The target was GTP-dependent dephospho-CoA kinase from a Nitrososphaerota archaeon.

Target sequence: MEVKNLPEKYRDFLKRPFGELITSSKPSLQEINSIIKDPSYLITVGDASSENISELGIKSNIQIIDLMERRNKRTFPNLTWNEKRSINNPPGTLSTESIILLRDLIKQKIDSLIIVDGEEDLLALPSILFAPINAHVLYGQPNEGLVIVSITESLKVKVYDILSEMGFDKNILKY

Starting nanobody, numbered sequentially along the chain: EVQLVESGGGVVQPGGSLRLSCVASRIISDFYIMAWYRQTPGNQRDWLATINSYDRTYYADSVKGRFTVSRDNAKNTVYLQMNSLRPEDTALYYCRDLMEDYWGQGTLVTVSS

Predicted structure:
């Protein structure tokens, strides 16, 4: 399995939200709809963000969880899905396997739950890269709330550069 | 098909220790996330601890510092080391494969003087 480490210089960059931040532990439907006005494609990254969105009745096309953010939780996340995939993604890394899976599911419009053995947070990067223009990627910002990323070409270019600098082959990154 | 078998339960005095084992009947795939739960009569199963393939662990506040989850891939086994046991730890203990959603049959732990 081929994996790449995130360079130290990008750790501080990734601590800043890529999108609009809702500073609530449980975002309301009104708060989400104020940002996602015309939803077309939705990716949630993280157990809490995926559950919060599902509980509001919003269907996500891709849900990415690691089952480790279940501190003080009694049950499996309350989610629904059409397809389920499992991948390895070692902590602090991003695997080529994860990038290829996300690329293929997104391009083929196969709505899926992805369960990550390891850590799932860096999968937000290929999610942003491969999601269609005007799609949304939602992820939790620790101790701050929910980030909603609206996908633009300029953001895809920025993420492409990050993934390229991490050492991934440009053919894998082609979006 | 995977079968999970817990063992190591028994009767111990308060303050004692036990180590529970959970053995899978065949090799769990490279993609596994395992958890321990416990259940008292008339209540739902309560989550205790989770471990993934990279030895990342999470614990419920009620057992943090007293219980340690670990695994031995060569034996296809997950362990729960339980220290400083209290009467309220008396329960039926289950392991669960969170990836495939399989449960074991449980092993009884009784903490009493």
């Amino acid at each position: 399995m081929e994996v790449k480490n995130l360079p130290e210089k990008y750790r501080d960059f990734l601590k800043r939200p890529f999108g609009e931040l809702i500073t609530s532990s449980k975002p309301s439907l009104q708060e989400i709809n104020s940002i996602i006005k015309d939803p077309s494609y939705l990716i949630t990254v993280g157990d809490a963000s995926s559950e919060n969105i599902s509980e509001l009745g919003i269907k996500s096309n891709i849900q990415i969880i690691d089952l480790m953010e279940r501190r003080n939780k009694r049950t499996f996340p309350n989610l629904t899905w059409n397809e389920k995939r499992s991948i390895n993604n070692p902590p602090g890394t991003l695997s080529t396997e994860s990038i290829i899976l996300l690329r293929d599911l997104i391009k083929q419009k196969i709505d899926s739950l992805i369960i990550v053995d390891g850590e799932e947070d860096l999968l937000a990067l290929p999610s942003i890269l491969f999601a269609p223009i005007n799609a949304h990627v939602l992820y939790g910002q620790p101790n701050e709330g929910l980030v909603i990323v609206s996908i633009t070409e300029s953001l895809k270019v920025k993420v492409y550069d990050i993934l390229s600098e991490m050492g991934f082959d440009k053919n894998i990154l082609k979006y | 098909e995977v079968q999970l078998v817990e063992s190591g339960g028994g009767v111990v005095q308060p303050g004692g220790s036990l180590r529970l084992s959970c053995v899978a009947s065949r090799i769990i795939s490279d993609f596994y996330i395992m958890a321990w739960y416990r259940q008292t009569p008339g209540n739902q199963r309560d989550w205790l601890a989770t471990i993934n393939s990279y030895d990342r662990t999470y614990y419920a506040d009620s057992v943090k510092g007293r219980f340690t989850v670990s695994r031995d891939n060569a034996k296809n086994t997950v362990y729960l080391q339980m220290n400083s046991l209290r009467p309220e730890d008396t329960a039926l203990y289950y392991c669960r494969d969170l990836m495939e959603d399989y449960w074991g049959q449980g092993t009884l732990v009784t903490v009493s003087s």

All structures and outcomes described here were predicted by computation, and none was checked by experiment.

## Step 1: Position 99

Met99→Trp, in the binder's CDR3, underperformed the starting design in silico. Methionine had lain against Ser86 and Ile115 on the target's strands, with a backbone hydrogen bond to target Lys84. The variant could not be placed reliably, perhaps because a rigid indole fitted less readily than a flexible chain. The starting design remained the template, the best design so far and the basis for the next substitution.

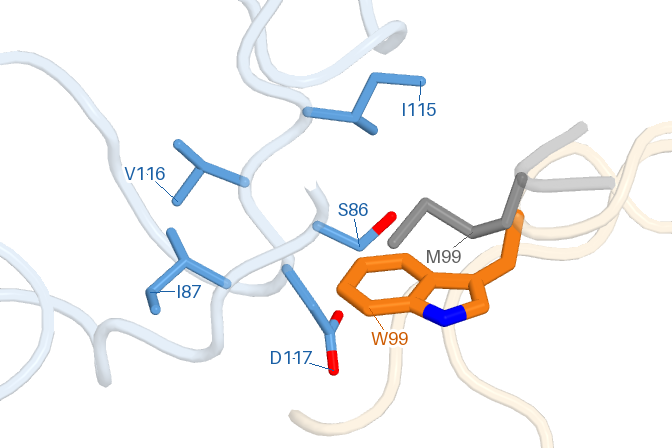
Met99→Trp, with the old side chain in gray, the new one in orange, and target residues including Ser86, Ile115 and Asp117 in blue. Dashes in these pictures mark polar contacts in a single prediction; the text counts only contacts that most of the models share.

## Step 2: Position 33

Ile33→Thr, in CDR1, was predicted to be very harmful. Isoleucine had rested on target Leu67 and Asp117, whereas the variant had no dependable binding mode. Threonine is similarly branched but smaller and polar, so the result suggested a need for nonpolar surface beside the target's leucine.

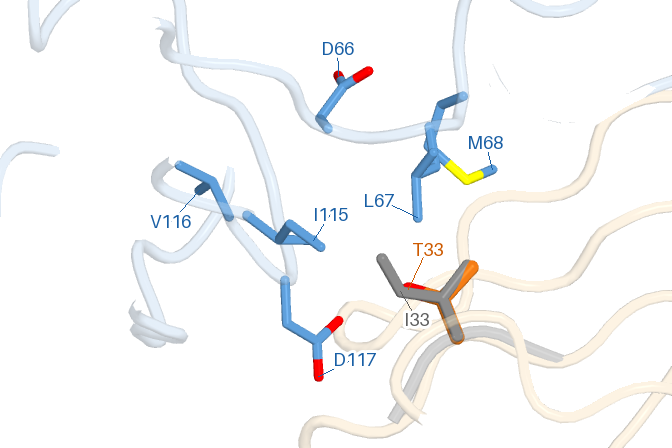
Ile33→Thr, superimposed on the template's pose near target Leu67 and Asp117.

## Step 3: Positions 54 and 96

Tyr54→Asn + Arg96→Phe underperformed by a wide margin in silico. In CDR2, Tyr54 had covered target Pro90, Pro91, Asp117 and Gly118 and hydrogen-bonded to target Asn88, while Arg96 in CDR3 had only grazed target Phe76. No convincing complex emerged. Aromatic rings stack well on proline, making loss of the tyrosine a plausible cause, although the substitutions were not separated.

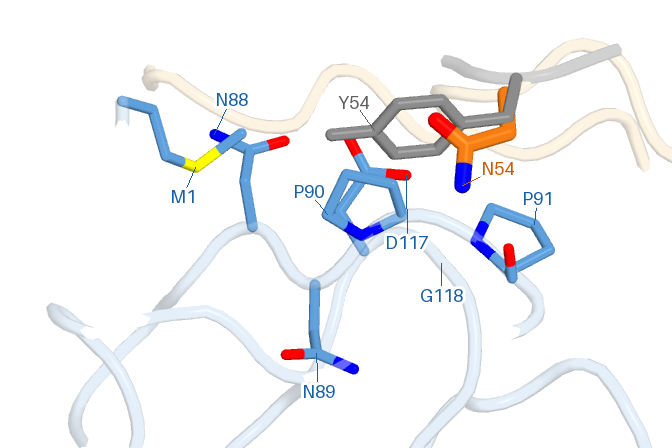
Tyr54→Asn, overlaid on the template's pose beside target Asn88, Pro90 and Pro91.

## Step 4: Positions 30 and 57

Asp30→Arg + Thr57→Tyr was predicted to be helpful, and the variant became the template. In CDR1, Asp30 had made a backbone hydrogen bond to target Asn88, which arginine merely brushed. Position 57 in CDR2 stayed at the fringe of target Met68. Elsewhere, binder Tyr58 gained a hydrogen bond to the backbone of target Leu67, and binder Phe31 left target Ser86 and Ile87. These changes did not readily explain the gain or assign it to either substitution.

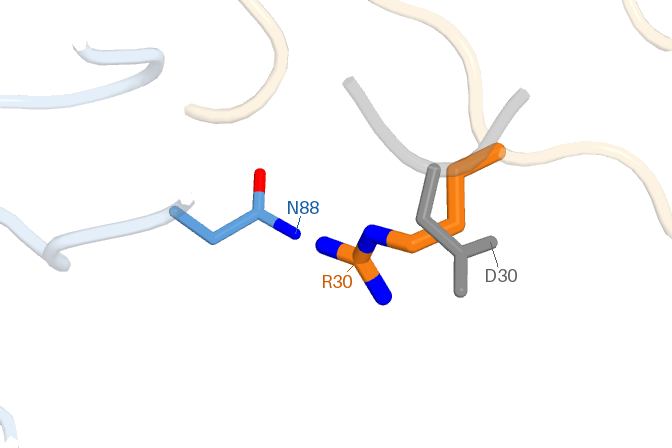
Asp30→Arg beside target Asn88.

## Step 5: Positions 30 and 53

Against the new template, Arg30→Tyr + Ser53→His greatly underperformed in silico. Arg30 had scarcely reached target Asn88, but Ser53 in CDR2 had hydrogen-bonded to target Asp117 through both backbone and side chain. The variant's placement was uncertain. An imidazole may have been too large for the space that suited serine's hydroxyl, though a cost at position 30 could not be excluded.

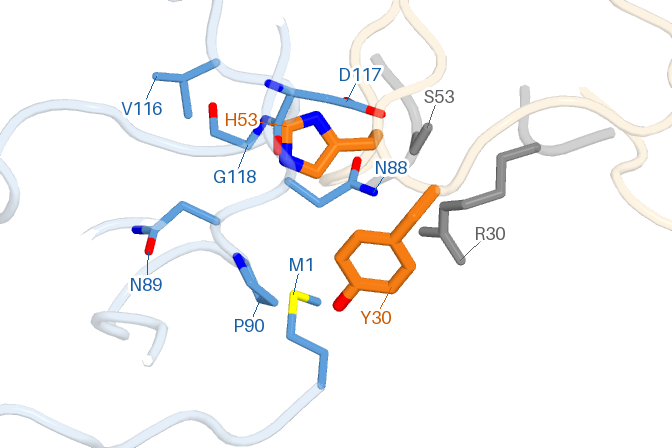
Arg30→Tyr + Ser53→His, laid over the template's pose near target Asn88 and Asp117.

## Step 6: Positions 33 and 98

Ile33→Arg + Leu98→Trp was predicted to be highly harmful. Ile33 and the CDR3 residue Leu98 had both leaned on target Leu67, forming a small aliphatic cluster. The variant yielded no trustworthy arrangement of the two proteins. Adding a charge and a bulky ring together probably disrupted that cluster.

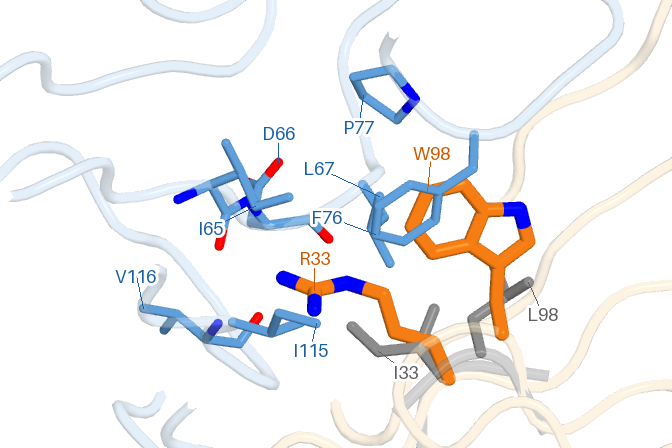
Ile33→Arg + Leu98→Trp, superimposed on the template's pose around target Leu67, Phe76 and Ile115.

## Step 7: Positions 32 and 58

Tyr32→His + Tyr58→Lys outperformed the template in silico, and both substitutions were carried forward. In CDR1, His32 made a backbone hydrogen bond to target Asp117, a bond that Tyr32 had made in the starting design but not in the template. In CDR2, Lys58 kept the tyrosine's contact with target Met68, presumably through its methylene groups, but gave up the hydrogen bond to the backbone of target Leu67. Better seating at the aspartate may have outweighed that loss, but neither substitution was tested alone.

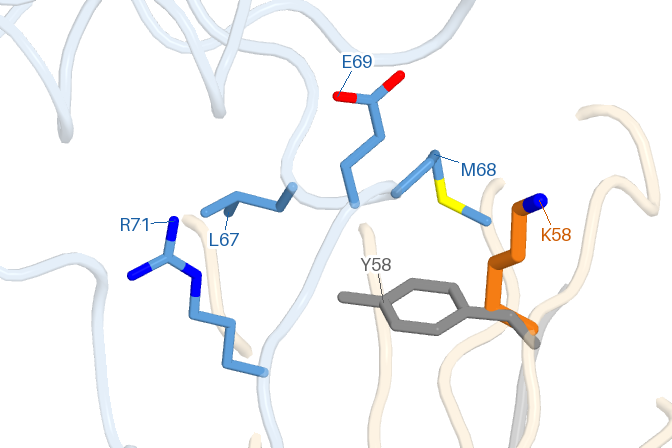
Tyr58→Lys near target Leu67, Met68 and Glu69.

## Step 8: Position 57

The reversion Tyr57→Thr was predicted to be harmless, performing about as well as the template. Both side chains only skimmed target Met68, and binder Trp47 lost contact with target Arg70 at no evident cost. The ring thus seemed dispensable in this background, although the template kept Tyr57.

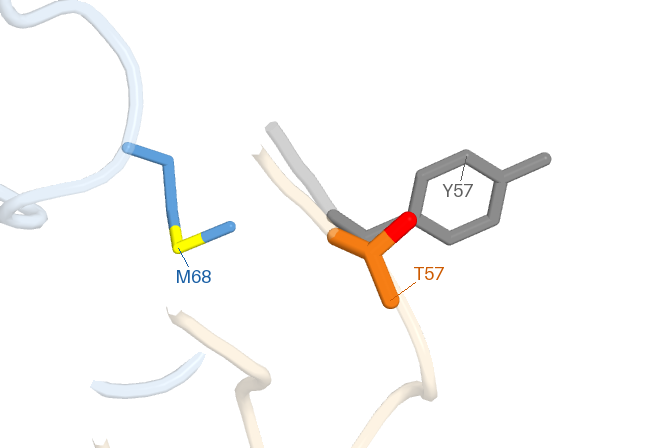
Tyr57→Thr beside target Met68.

## Step 9: Positions 53 and 100

Ser53→Arg + Glu100→Ser severely underperformed in silico. Arg53 retained the backbone hydrogen bond to target Asp117, but its side chain bonded to target Asn88 instead of the aspartate. In CDR3, position 100 lost its faint contact with target Ser86, and Met99 lost both its backbone bond to target Lys84 and its contact with Asp117. A short, well-placed hydroxyl appeared to suit the aspartate better than a long cation, though Ser100 may have shared the blame.

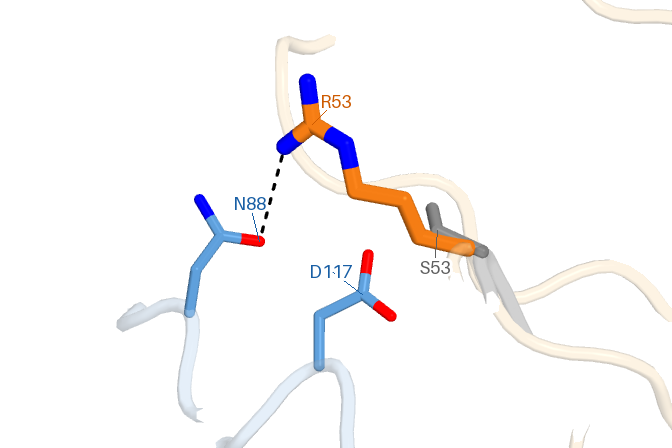
Ser53→Arg with target Asn88 and Asp117.

## Step 10: Positions 53 and 54

Ser53→Thr + Tyr54→Gly was predicted to do substantial harm. Ser53 had bonded to target Asp117 while Tyr54 covered the target's Pro90 and Pro91, and without them the binder found no reliable orientation. Threonine kept a hydroxyl but added a methyl group, whereas glycine removed the ring and probably loosened the loop. The result agreed with step 3, again without isolating the tyrosine.

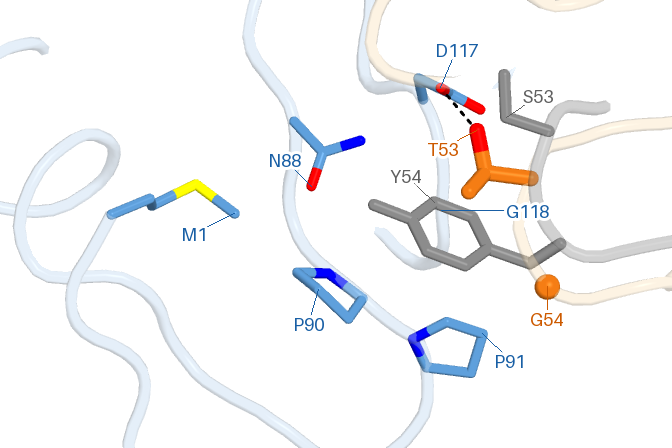
Ser53→Thr + Tyr54→Gly near target Pro90, Pro91 and Asp117.

## Step 11: Positions 33 and 99

Ile33→Ala + Met99→Leu underperformed the template in silico. Where isoleucine had sat against target Leu67 and Asp117, alanine hardly reached target Asp66 and Leu67. Leu99 kept target Ile115 but lost methionine's contacts with target Lys84, Ser86 and Asp117. The binder shifted, and its His32 settled against Asp117. Both replacements seemed too short to maintain the original fit.

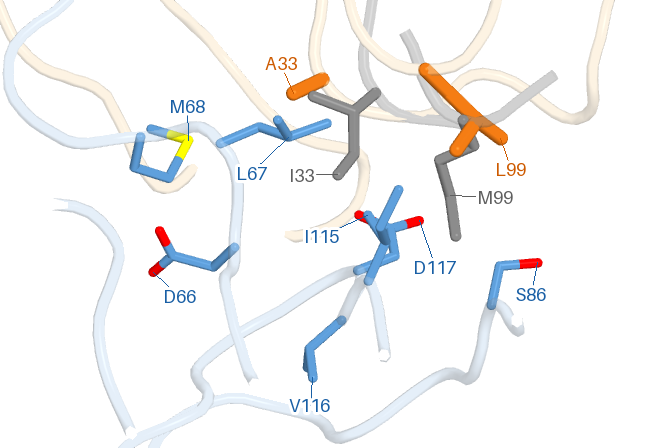
Ile33→Ala + Met99→Leu among target Leu67, Ser86, Ile115 and Asp117.

## Step 12: Position 52

On its own, Asn52→His in CDR2 was predicted to be very harmful. Both residues touched target Met68, but the hydrogen bond moved from the backbone of target Gly118 to that of target Asp66, and binder Thr50 lost its contact with Met68. The larger ring probably disturbed the local fit in a way that a replacement hydrogen bond could not offset.

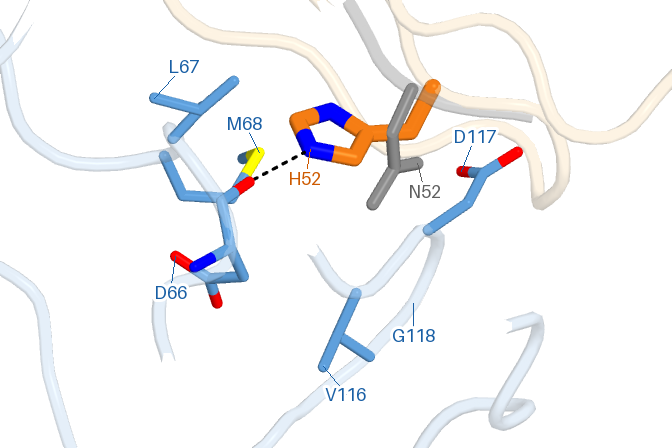
Asn52→His near target Asp66, Met68 and Gly118.

## Step 13: Position 33

Ile33→Leu outperformed the template in silico and was adopted. Leucine stayed on target Leu67 but no longer pressed against target Asp117. In the binder's framework, Asp46 gained a salt bridge with target Lys73, while binder Asn52 came away from target Met68. Moving the branch point outward preserved the nonpolar bulk that threonine and alanine lacked, and may have let the binder settle more comfortably beside the charged aspartate.

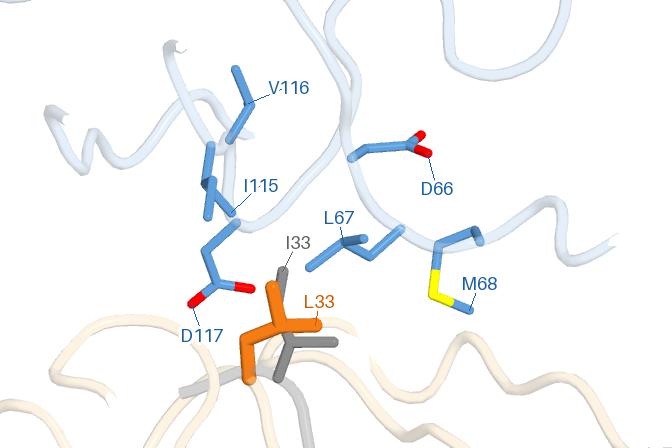
Ile33→Leu beside target Leu67 and Asp117.

## Step 14: Positions 57 and 99

Tyr57→Thr + Met99→Trp was predicted to be harmful. Position 57 remained marginal to target Met68. In this template, Met99 lay along target Ser86, Ile87 and Asp117, with a backbone hydrogen bond to Ser86. Tryptophan extended the contact to target Asn88 but lost that bond. Steps 1 and 8 pointed to tryptophan as the likelier cause, suggesting that broader coverage did not repay the lost backbone bond.

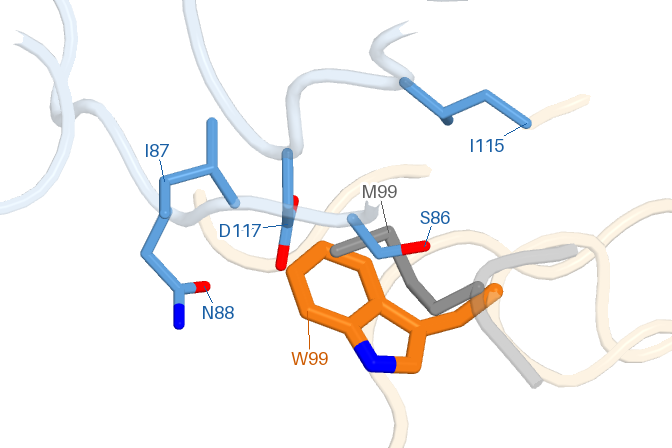
Met99→Trp against target Ser86, Ile87, Asn88 and Asp117.

## Step 15: Positions 31 and 57

Phe31→Ile + Tyr57→Thr roughly matched the template in silico and was not adopted. Neither residue at CDR1 position 31 engaged the target consistently, and position 57 still only grazed target Met68. Binder Arg56 exchanged target Pro91 for Met68, and its salt bridge moved from target Glu119 to Asp66. Either acidic partner seemed acceptable.

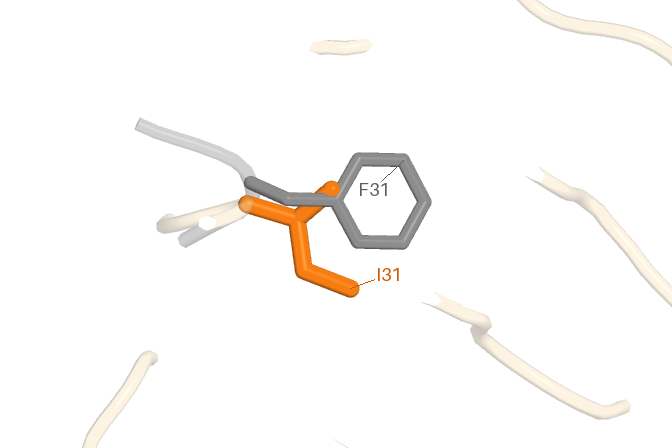
Phe31→Ile, with no target residue near enough to be drawn.

## Step 16: Positions 31 and 99

Phe31→Ile + Met99→Trp was predicted to be strongly harmful. Position 31 again made no lasting contact, and Trp99 again reached target Asn88 while losing the backbone bond to target Ser86. Binder His32 gained a hydrogen bond to Asn88, but the salt bridge between binder Asp46 and target Lys73 disappeared. Since Ile31 had been tolerated in step 15, tryptophan was the more probable liability, although the combination may have deepened the loss.

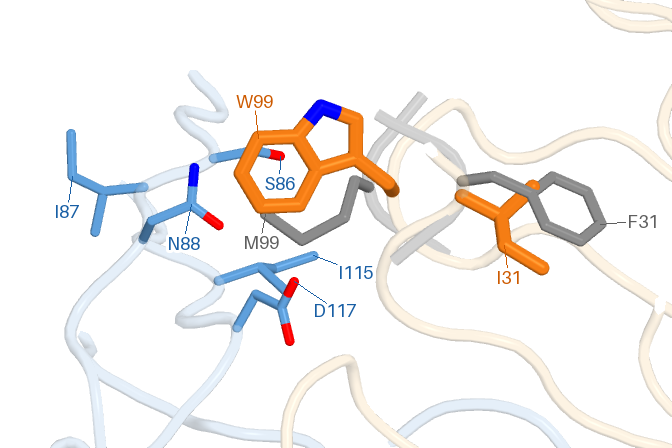
Phe31→Ile + Met99→Trp with target Ser86, Ile87 and Asn88.

## Step 17: Positions 33 and 57

Leu33→His + Tyr57→Arg underperformed heavily in silico. Histidine kept leucine's contact with target Leu67, touched target Asp117 and hydrogen-bonded to the backbone of target Asp66, while position 57 stayed peripheral to target Met68. The binder shifted, bringing its Asn52 and Arg56 onto Met68 and Arg56 into a salt bridge with Asp66. Meanwhile, framework Tyr37 lost its hold on target Thr75, and framework Asp46 no longer lay against target Lys73. A polar ring at position 33 may have pulled the framework out of place, though Arg57 could also have contributed.

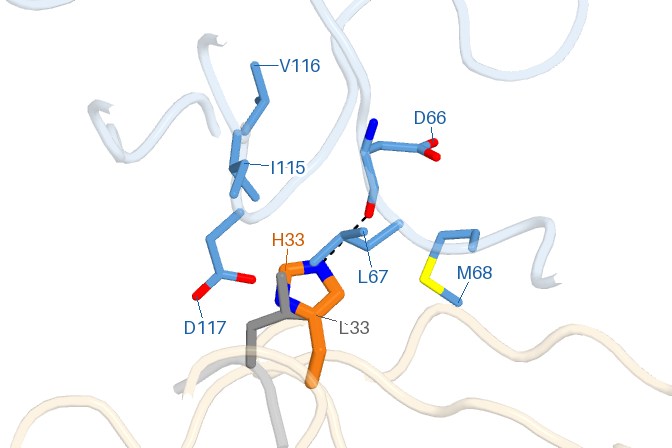
Leu33→His near target Asp66, Leu67 and Asp117.

## The resulting design

The best design came from step 13 and far outperformed the starting nanobody in silico. It carried Asp30→Arg + Tyr32→His + Ile33→Leu + Thr57→Tyr + Tyr58→Lys, and its interface was predicted with moderate confidence.

Final sequence: EVQLVESGGGVVQPGGSLRLSCVASRIISRFHLMAWYRQTPGNQRDWLATINSYDRYKYADSVKGRFTVSRDNAKNTVYLQMNSLRPEDTALYYCRDLMEDYWGQGTLVTVSS

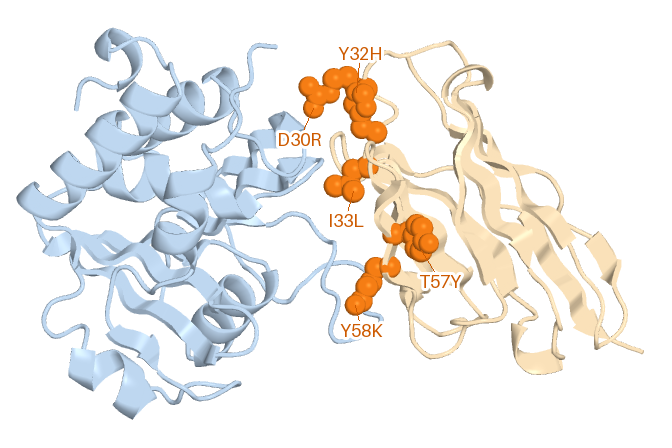
The whole final complex, with the target in pale blue, the binder in pale orange and side chains that differ from the start as orange spheres.

## What the target asked of a binder

The predictions favored medium-sized aliphatic side chains against target Leu67, supplied by binder Leu33 and Leu98. At position 33, leucine surpassed isoleucine, and every variant with a smaller, polar or charged residue fared worse. In CDR2, they favored keeping the compact Asn52, the small hydroxyl of Ser53 at target Asp117, and the ring of Tyr54 over target Pro90 and Pro91, although positions 53, 54 and 98 were changed only in pairs. At binder position 99, flexible methionine, with its backbone bonded to the target's strand, fared best.

Around this core, binder Thr50 and Lys58 flanked target Met68, and binder Arg56 paired with target Glu119. Binder Asp46 and Trp47 held target Lys73, while binder Tyr37 and Arg96 bonded to the backbone of target Thr75. Binder positions 31 and 57 tolerated some variation. The predictions argued against tryptophan at 99, larger residues at 52 or 53, and removal of the ring at 54, and they repeatedly preferred a well-fitted side chain to a bulkier one that offered new contacts.